# Reshaping a nanobody against a Lactobacillus PRD domain

Our target is a PRD domain-containing protein from Lactobacillus, possibly just one domain of it.

Target sequence: MQITNLISGIISIIQFQYKLTLDTNSFNYSRFITHLRILLVRLLRNHPNPNQKLDPSLLSFMKIKYNKAYDTAERIATYLHSKMGWTLDSDDKFYLVLHIFRVTSRQEK

The site is mostly helical, with a hydrophobic patch flanked by polar and charged side chains. Our binder is a nanobody, numbered sequentially along its chain rather than by an antibody scheme.

Starting sequence: QVQLQESGGGLVQPGGSLRLSCAASGSVSDILFMGWYRQPPGKQREWVATIFLDGATVYADSVKGRFAISRDNAKNTVYLQMNDLKPEDTAVYYCNANLSGSSSWGQGTQVTVSS

The two are predicted to dock like this:
């Protein structure tokens, strides 16, 4: 329930930012929901981030190259902090940026 | 899960070239980005280069202009072309594939740059 509500909020933020409706039947959407669920469950259980720590140059590159997805990820981070008191680390944001980019790229044509 | 197999390492003289390959298999559609790391003798593993889903590339300063990362999507293979090799490039080179919530590493391939 709580995770499902958070996912709905995240999807709403993305759809608002991109002025589109995500295709809930697509492979990329299914992948995105799976990754969101993994992230949110980890944050809820306060488990450490299992991903490799990323070089600061990668993080800087992402902010510039995928700027719209980065801005959207920042809004999602604010939403999660407001709802749960969670703080996404830079590596969590980095992966979120790539997922947002992937799920939205094929729908912007 | 994703499995990675590196190849192409070896012994080369300074100024020489090598091309490393990393073949990915398994759940390759889950990969967000791939890259190369290296571990010089007695040192920590360090980042070398990354290639993203859209083909964008980024390099560590120590290899810019000498190394080129590329990908063949049909073969699910990433390459690292290493030119103008120097003794300080001597290391075990590891391929890395990153998925949300996990990453996969190859077993590594030795590159030795020696007179």
């Amino acid at each position: 329930m709580q995770i499902t509500n958070l996912i709905s909020g995240i999807i709403s933020i993305i759809q608002f930012q991109y002025k589109l409706t995500l295709d809930t039947n697509s492979f990329n959407y299914s992948r995105f929901i799976t990754h969101l669920r993994i992230l949110l469950v980890r944050l809820l259980r306060n488990h450490p981030n299992p991903n490799q720590k990323l070089d600061p140059s990668l993080l800087s590159f992402m902010k510039i190259k995928y700027n719209k997805a980065y801005d959207t990820a920042e809004r999602i981070a604010t939403y999660l902090h407001s709802k749960m008191g969670w703080t996404l680390d830079s590596d969590d944001k980095f992966y979120l940026v790539l997922h947002i980019f992937r799920v939205t790229s094929r729908q912007e044509k | 899960q994703v499995q990675l197999q590196e190849s192409g390492g070896g012994l080369v003289q300074p100024g020489g070239s090598l091309r490393l390959s990393c073949a990915a298999s398994g759940s390759v559609s889950d990969i967000l980005f791939m890259g190369w790391y290296r571990q010089p003798p007695g040192k920590q593993r360090e980042w070398v280069a990354t290639i993203f889903l859209d083909g964008a590339t980024v390099y560590a300063d120590s290899v810019k202009g000498r190394f080129a990362i590329s990908r063949d999507n049909a073969k699910n293979t990433v390459y690292l072309q290493m030119n103008d090799l120097k003794p300080e490039d001597t290391a075990v080179y590891y391929c890395n594939a990153n998925l949300s919530g996990s990453s996969s590493w190859g077993q590594g391939t030795q590159v030795t740059v020696s007179s």

Nobody has measured binding here; every structure and effect comes from computer prediction. Each trial changes the binder and is compared with the best design so far, the incumbent.

## Phenylalanine 52 to isoleucine

We begin in CDR2, where Phe52 rests against the target's Phe61, Met62, Phe94 and Leu98. Here's the takeaway: predicted binding improves, and this becomes the incumbent. Ile52 trades Phe94 for Tyr66, while the binder's Leu53 and Val58 gain contacts. A smaller hydrophobic side chain may let the loop settle closer.

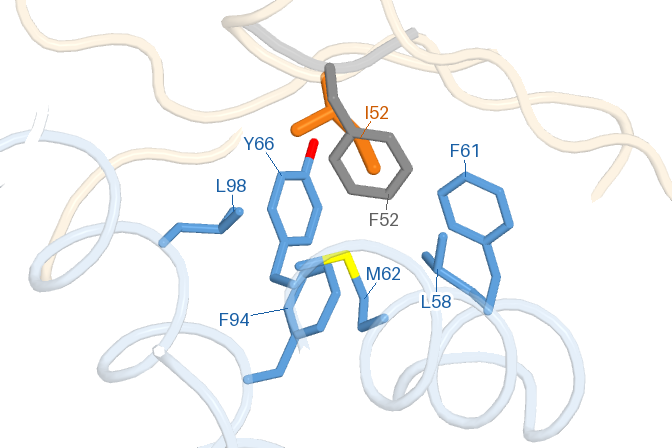
Phenylalanine 52 to isoleucine near the target's Phe61, Tyr66 and Leu98, with the old side chain gray, the new one orange and target residues blue. Only one of the repeated predictions is pictured each time, with dashes for its possible hydrogen bonds; the description keeps to bonds found in a majority of the models.

## Isoleucine 31 to threonine

In CDR1, Ile31 only grazes the target's Arg102. The substitution is predicted to be neutral for affinity, so the incumbent stays. Threonine is equally peripheral, and the binder's Ser29 loses its hydrogen bond to the target's Arg31 without evident cost.

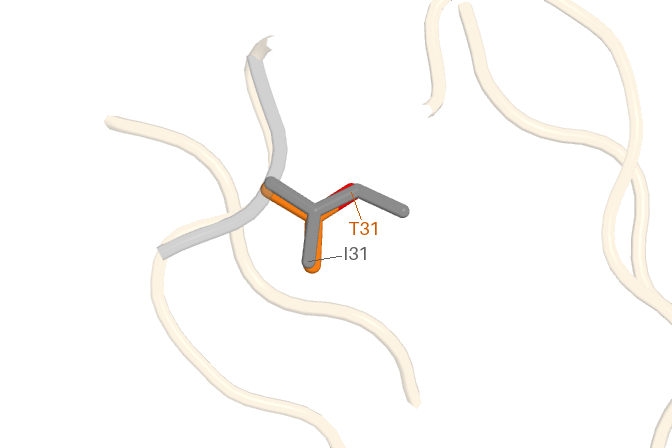
Isoleucine 31 to threonine, with no target residue near enough to draw.

## Leucine 32 to tryptophan

Next door, Leu32 nestles against the target's Tyr95, Leu98 and His99. In our screen, tryptophan is predicted to weaken binding greatly. It leaves Tyr95 for the target's Arg31 and Arg102, while the binder's Ser29 and Asp30 lose their polar bonds to those arginines. The large ring probably displaces CDR1.

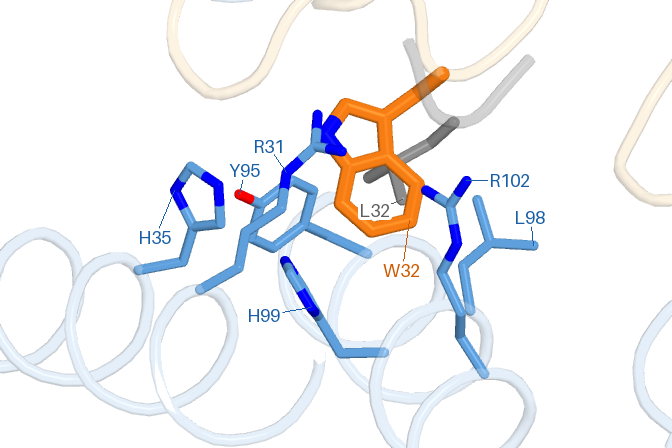
Leucine 32 to tryptophan among the target's Arg31, Tyr95, Leu98, His99 and Arg102.

## Leucine 32 to isoleucine

Now the same leucine becomes its isomer. The takeaway: predicted binding deteriorates, and leucine stays. Isoleucine touches the same target residues, but the binder's Ser29 backbone releases the target's Arg102, and Asp54 leaves the target's Phe101. Together with tryptophan, this suggests that shape matters here as well as hydrophobicity.

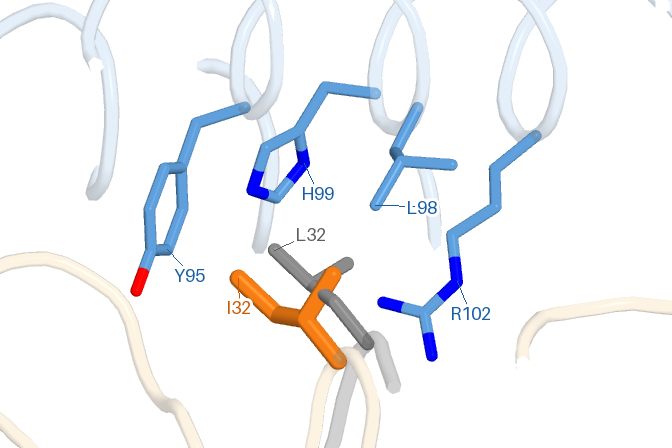
Leucine 32 to isoleucine beside the target's Tyr95, Leu98 and His99.

## Valine 58 to methionine, asparagine 98 to tyrosine

Val58, in CDR2, contacts the target's Leu58 and Phe61; Asn98, in CDR3, hydrogen-bonds to the target's Tyr95. The pair sharply reduces predicted affinity and is dropped. No reliable binding arrangement emerges, so contacts cannot explain the loss or assign blame.

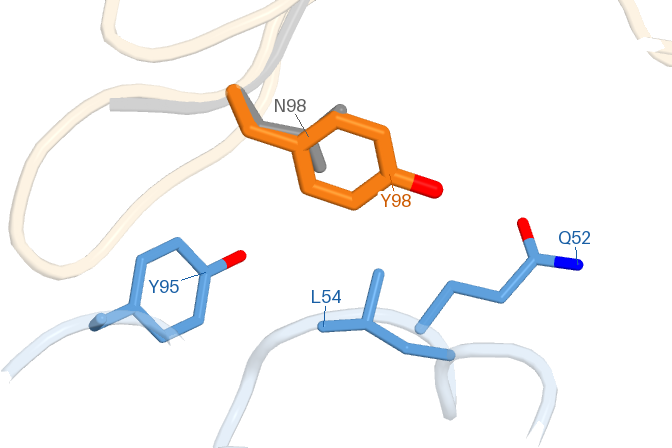
Asparagine 98 to tyrosine near the target's Gln52, Leu54 and Tyr95.

## Serine 29 to arginine, serine 103 to glutamate

Ser29, in CDR1, hydrogen-bonds to the target's Arg31 and, through its backbone, Arg102. Ser103, in CDR3, brushes the target's Asn51. The pair is predicted to strengthen binding and becomes the incumbent. Arg29 gives up those bonds and lies against the target's Phe27. Glu103 meets the target's Asn51 and Gln52, hydrogen-bonding to the latter's backbone. Longer reach may help at either edge.

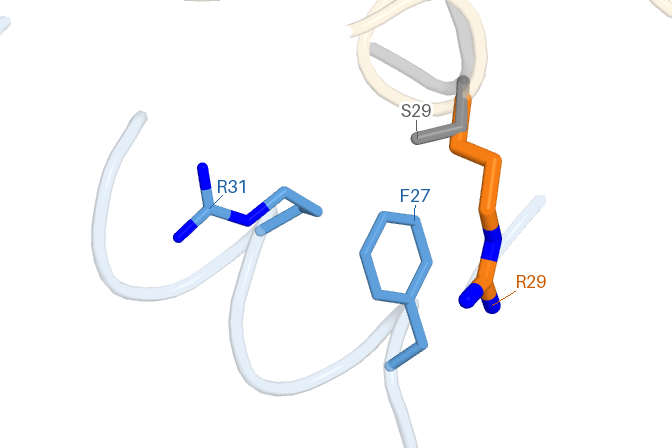
Serine 29 to arginine beside the target's Phe27 and Arg31.

## Aspartate 30 to glycine, threonine 50 to methionine, aspartate 54 to valine

Asp30 forms a salt bridge with the target's Arg31. In CDR2, Thr50 touches the target's Leu58, and Asp54 hydrogen-bonds to its Tyr66. The takeaway: predicted binding deteriorates badly, and we keep the incumbent. Met50 still meets Leu58 and Val54 finds the target's Phe101, but both aspartate interactions vanish. That may be the cost, though the substitutions cannot be separated.

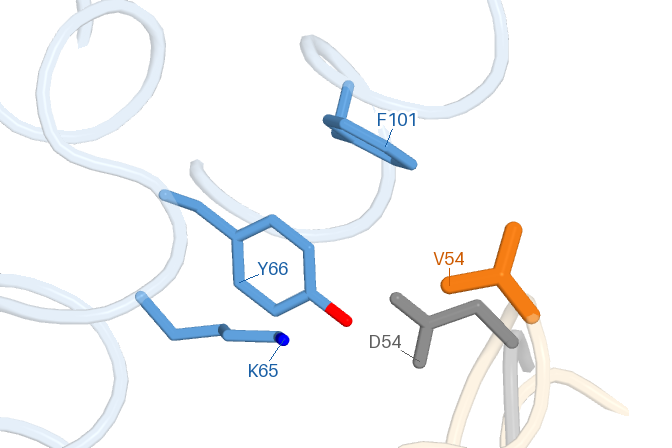
Aspartate 54 to valine near the target's Lys65, Tyr66 and Phe101.

## Aspartate 30 to tyrosine, phenylalanine 33 to tyrosine, serine 102 to leucine

Asp30 pairs with the target's Arg31, while CDR1's Phe33 sits among its Leu54, Phe94, Tyr95 and Leu98. Ser102, in CDR3, skims the target's Asn51. These substitutions greatly reduce predicted affinity and are discarded. Tyr30 swaps the salt bridge for packing, Leu102 stays peripheral, and Tyr33 loses Leu54 and Tyr95. Perhaps this greasy pocket accommodates a hydroxyl poorly.

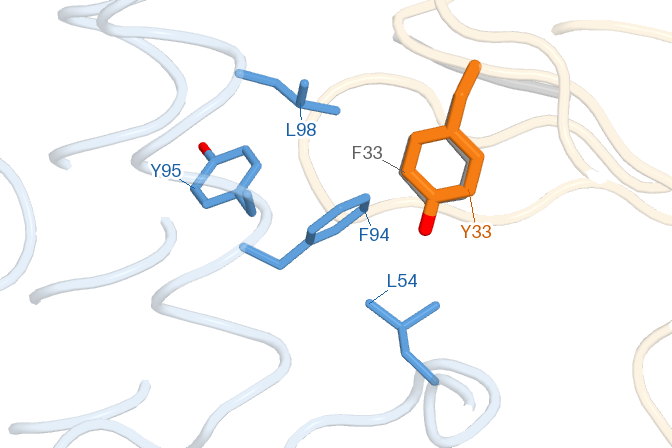
Phenylalanine 33 to tyrosine among the target's Leu54, Phe94, Tyr95 and Leu98.

## Arginine 29 to isoleucine, leucine 99 to arginine

Arg29 leans on the target's Phe27, and CDR3's Leu99 hardly reaches its Asn51. Our screen predicts weaker binding, so the incumbent stands. Ile29 keeps Phe27 and regains the backbone bond to the target's Arg102, while Arg99 finds no stable partner. These contacts offer no clear explanation.

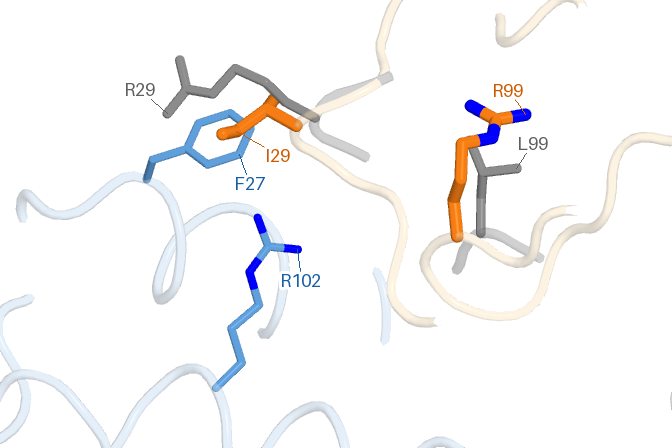
Arginine 29 to isoleucine and leucine 99 to arginine, with the target's Phe27 and Arg102.

## Glycine 101 to tyrosine

Gly101, in CDR3, makes only glancing contact with the target's His35, Ile38, Pro50 and Asn51. The takeaway: predicted binding improves, giving us a new incumbent. Tyrosine settles against the target's Thr34 and Ile38, and the binder's Ser100 gains hydrogen bonds to His35 and Asn51. The ring likely covers unused surface and steadies the loop.

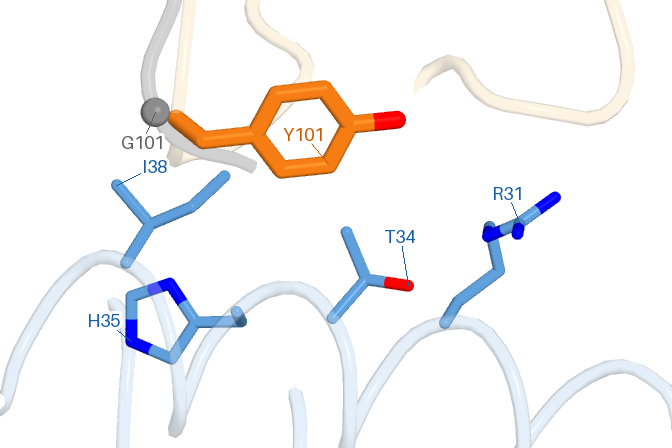
Glycine 101 to tyrosine beside the target's Thr34, His35 and Ile38.

## Aspartate 30 to phenylalanine

Here Asp30, the partner of the target's Arg31, changes alone. The substitution leaves predicted affinity about the same and is not kept. Phenylalanine lies against the target's Phe27 and Arg31, so packing can apparently replace the salt bridge. Losing that bridge therefore seems insufficient to explain the earlier setbacks.

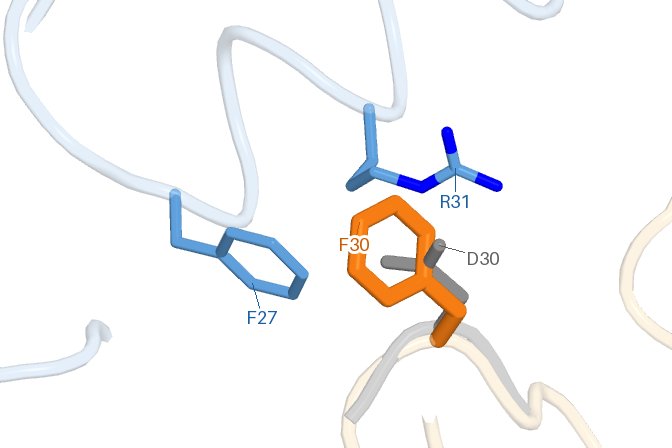
Aspartate 30 to phenylalanine near the target's Phe27 and Arg31.

## Arginine 29 to isoleucine, phenylalanine 33 to aspartate, tyrosine 101 to arginine

Arg29 touches the target's Phe27, Phe33 fills the hydrophobic pocket, and Tyr101 covers the target's Thr34 and Ile38. The combination is predicted to weaken binding severely and is set aside. It has no dependable modelled arrangement. Burying aspartate is a plausible penalty, but we cannot isolate it.

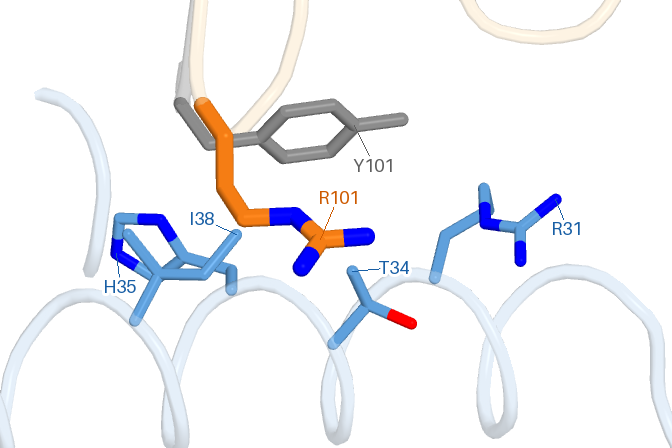
Tyrosine 101 to arginine, laid onto the incumbent's pose, near the target's Arg31, Thr34, His35 and Ile38.

## Arginine 29 to tyrosine, isoleucine 31 to glutamate, phenylalanine 33 to asparagine

All lie in CDR1: Arg29 by the target's Phe27, Ile31 near its Arg102, and Phe33 in the pocket. The takeaway: predicted binding deteriorates steeply, and nothing carries forward. Tyr29 and Glu31 merely brush the target's Arg31, Asn33 scarcely reaches the pocket walls, and CDR3 loses contacts too. A small polar residue probably leaves the pocket underfilled.

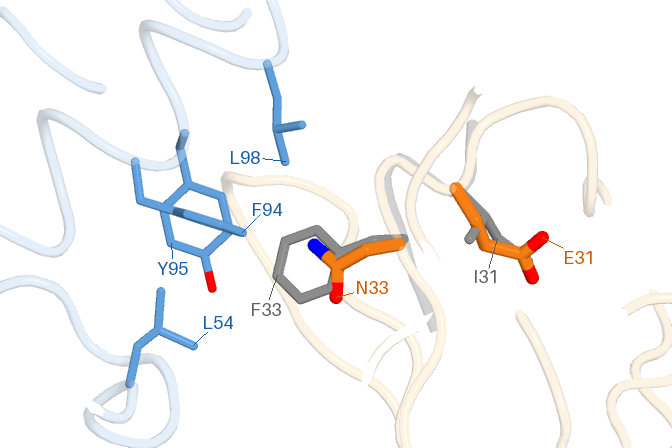
Phenylalanine 33 to asparagine and isoleucine 31 to glutamate, with the target's Leu54, Phe94, Tyr95 and Leu98.

## Serine 102 to alanine

Back in CDR3, Ser102 lightly touches the target's Asn51. The substitution is neutral for predicted affinity, and serine stays. Alanine makes the same faint contact, suggesting that the hydroxyl contributes little.

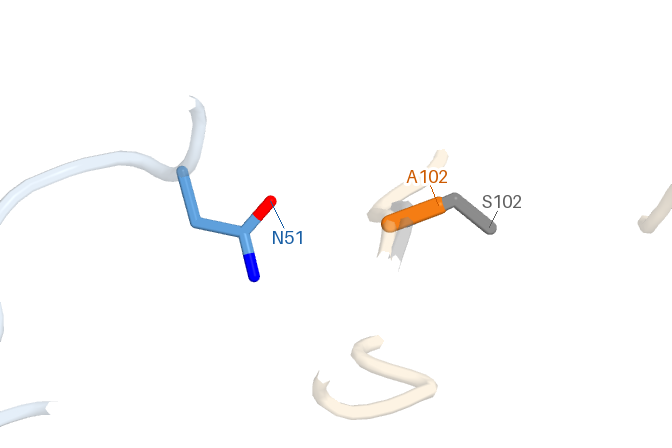
Serine 102 to alanine beside the target's Asn51.

## Valine 58 to alanine

The binder's Val58 spans the target's Leu58 and Phe61. Our screen predicts essentially unchanged binding, so valine remains. Alanine keeps only Phe61, while the binder's Ala56 picks up the target's Lys65. Valine's extra bulk appears dispensable.

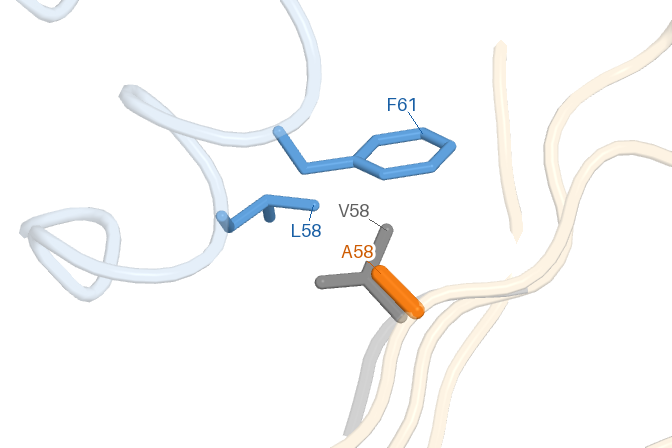
Valine 58 to alanine against the target's Leu58 and Phe61.

## Phenylalanine 33 to histidine, asparagine 98 to tyrosine, tyrosine 101 to tryptophan

Phe33 occupies the pocket, Asn98 bonds to the target's Tyr95, and Tyr101 rests on its Thr34 and Ile38. The takeaway: predicted binding falls a long way, and the incumbent holds. His33 retains only the target's Phe94. Tyr98 loses the Tyr95 hydrogen bond but gains one to the target's Gln52 backbone, and Trp101 reaches its Leu39 and Tyr95. The new contacts may not repay a poorly filled pocket.

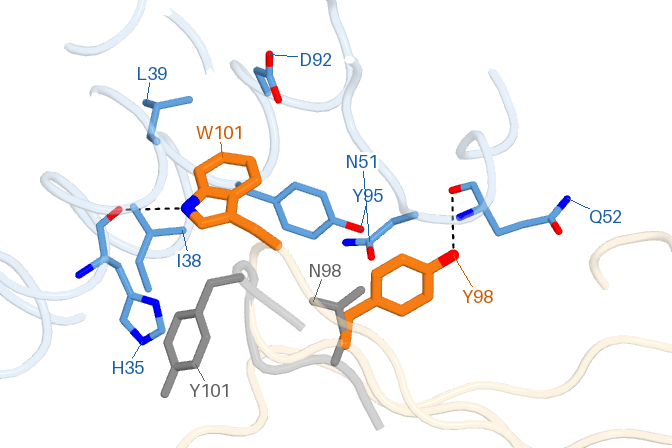
Tyrosine 101 to tryptophan and asparagine 98 to tyrosine near the target's Ile38, Leu39, Gln52 and Tyr95.

## Leucine 53 to phenylalanine, alanine 56 to lysine, threonine 57 to isoleucine

In CDR2, Leu53 contacts the target's Arg102, Ala56 touches its Phe61, and Thr57 grazes that same ring. These substitutions enhance predicted affinity and are all kept. Phe53 spreads across the target's Leu98, Phe101 and Arg102; Lys56 stretches along its Phe61, Lys65 and Tyr66; Ile57 remains marginal. Broader packing probably explains the gain, though no substitution is tested alone.

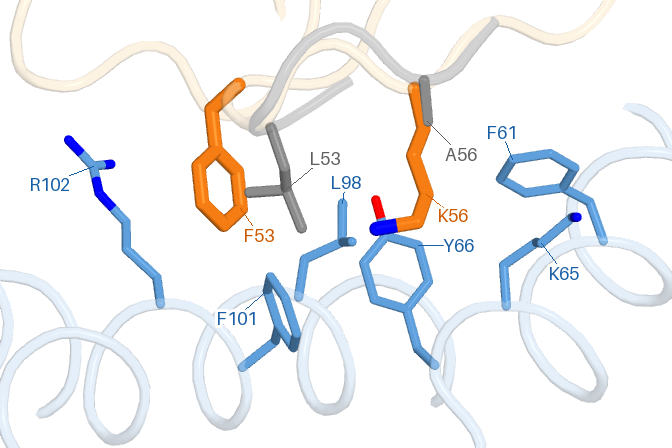
Leucine 53 to phenylalanine and alanine 56 to lysine among the target's Phe61, Lys65, Tyr66, Leu98, Phe101 and Arg102.

## The resulting design

That incumbent is our overall best, carrying Arg29, Ile52, Phe53, Lys56, Ile57, Tyr101 and Glu103. It is predicted to bind far better than the start, with a confidently modelled interface.

Final sequence: QVQLQESGGGLVQPGGSLRLSCAASGSVRDILFMGWYRQPPGKQREWVATIIFDGKIVYADSVKGRFAISRDNAKNTVYLQMNDLKPEDTAVYYCNANLSYSESWGQGTQVTVSS

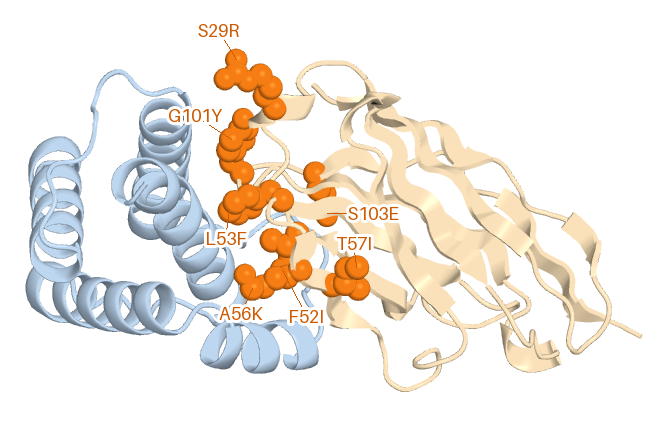
The final complex, target pale blue and binder pale orange, with side chains that differ from the start as orange spheres.

## What this target wants

The predictions favor a closely fitted hydrophobic core: the binder's Leu32 against the target's Leu98 and His99, Phe33 in the pocket around Phe94 and Tyr95, and Ile52 by the target's Phe61. They also favor a ring at binder position 101, where tyrosine covers the target's Thr34 and Ile38.

Around that core, favored combinations place long or large side chains at binder positions 29, 53, 56 and 103. The binder's Asp54, Asn98 and Ser100 supply hydrogen bonds, though their individual worth is untested. Positions 30, 31, 58 and 102 each tolerate the single substitution tried alone.

The predictions argue against enlarging or rebranching Leu32. They also caution against polar replacements for Phe33 and tyrosine at 98, although those appear only in combinations. Fit seems to matter most, and extra bulk is favored where there is target surface left to cover.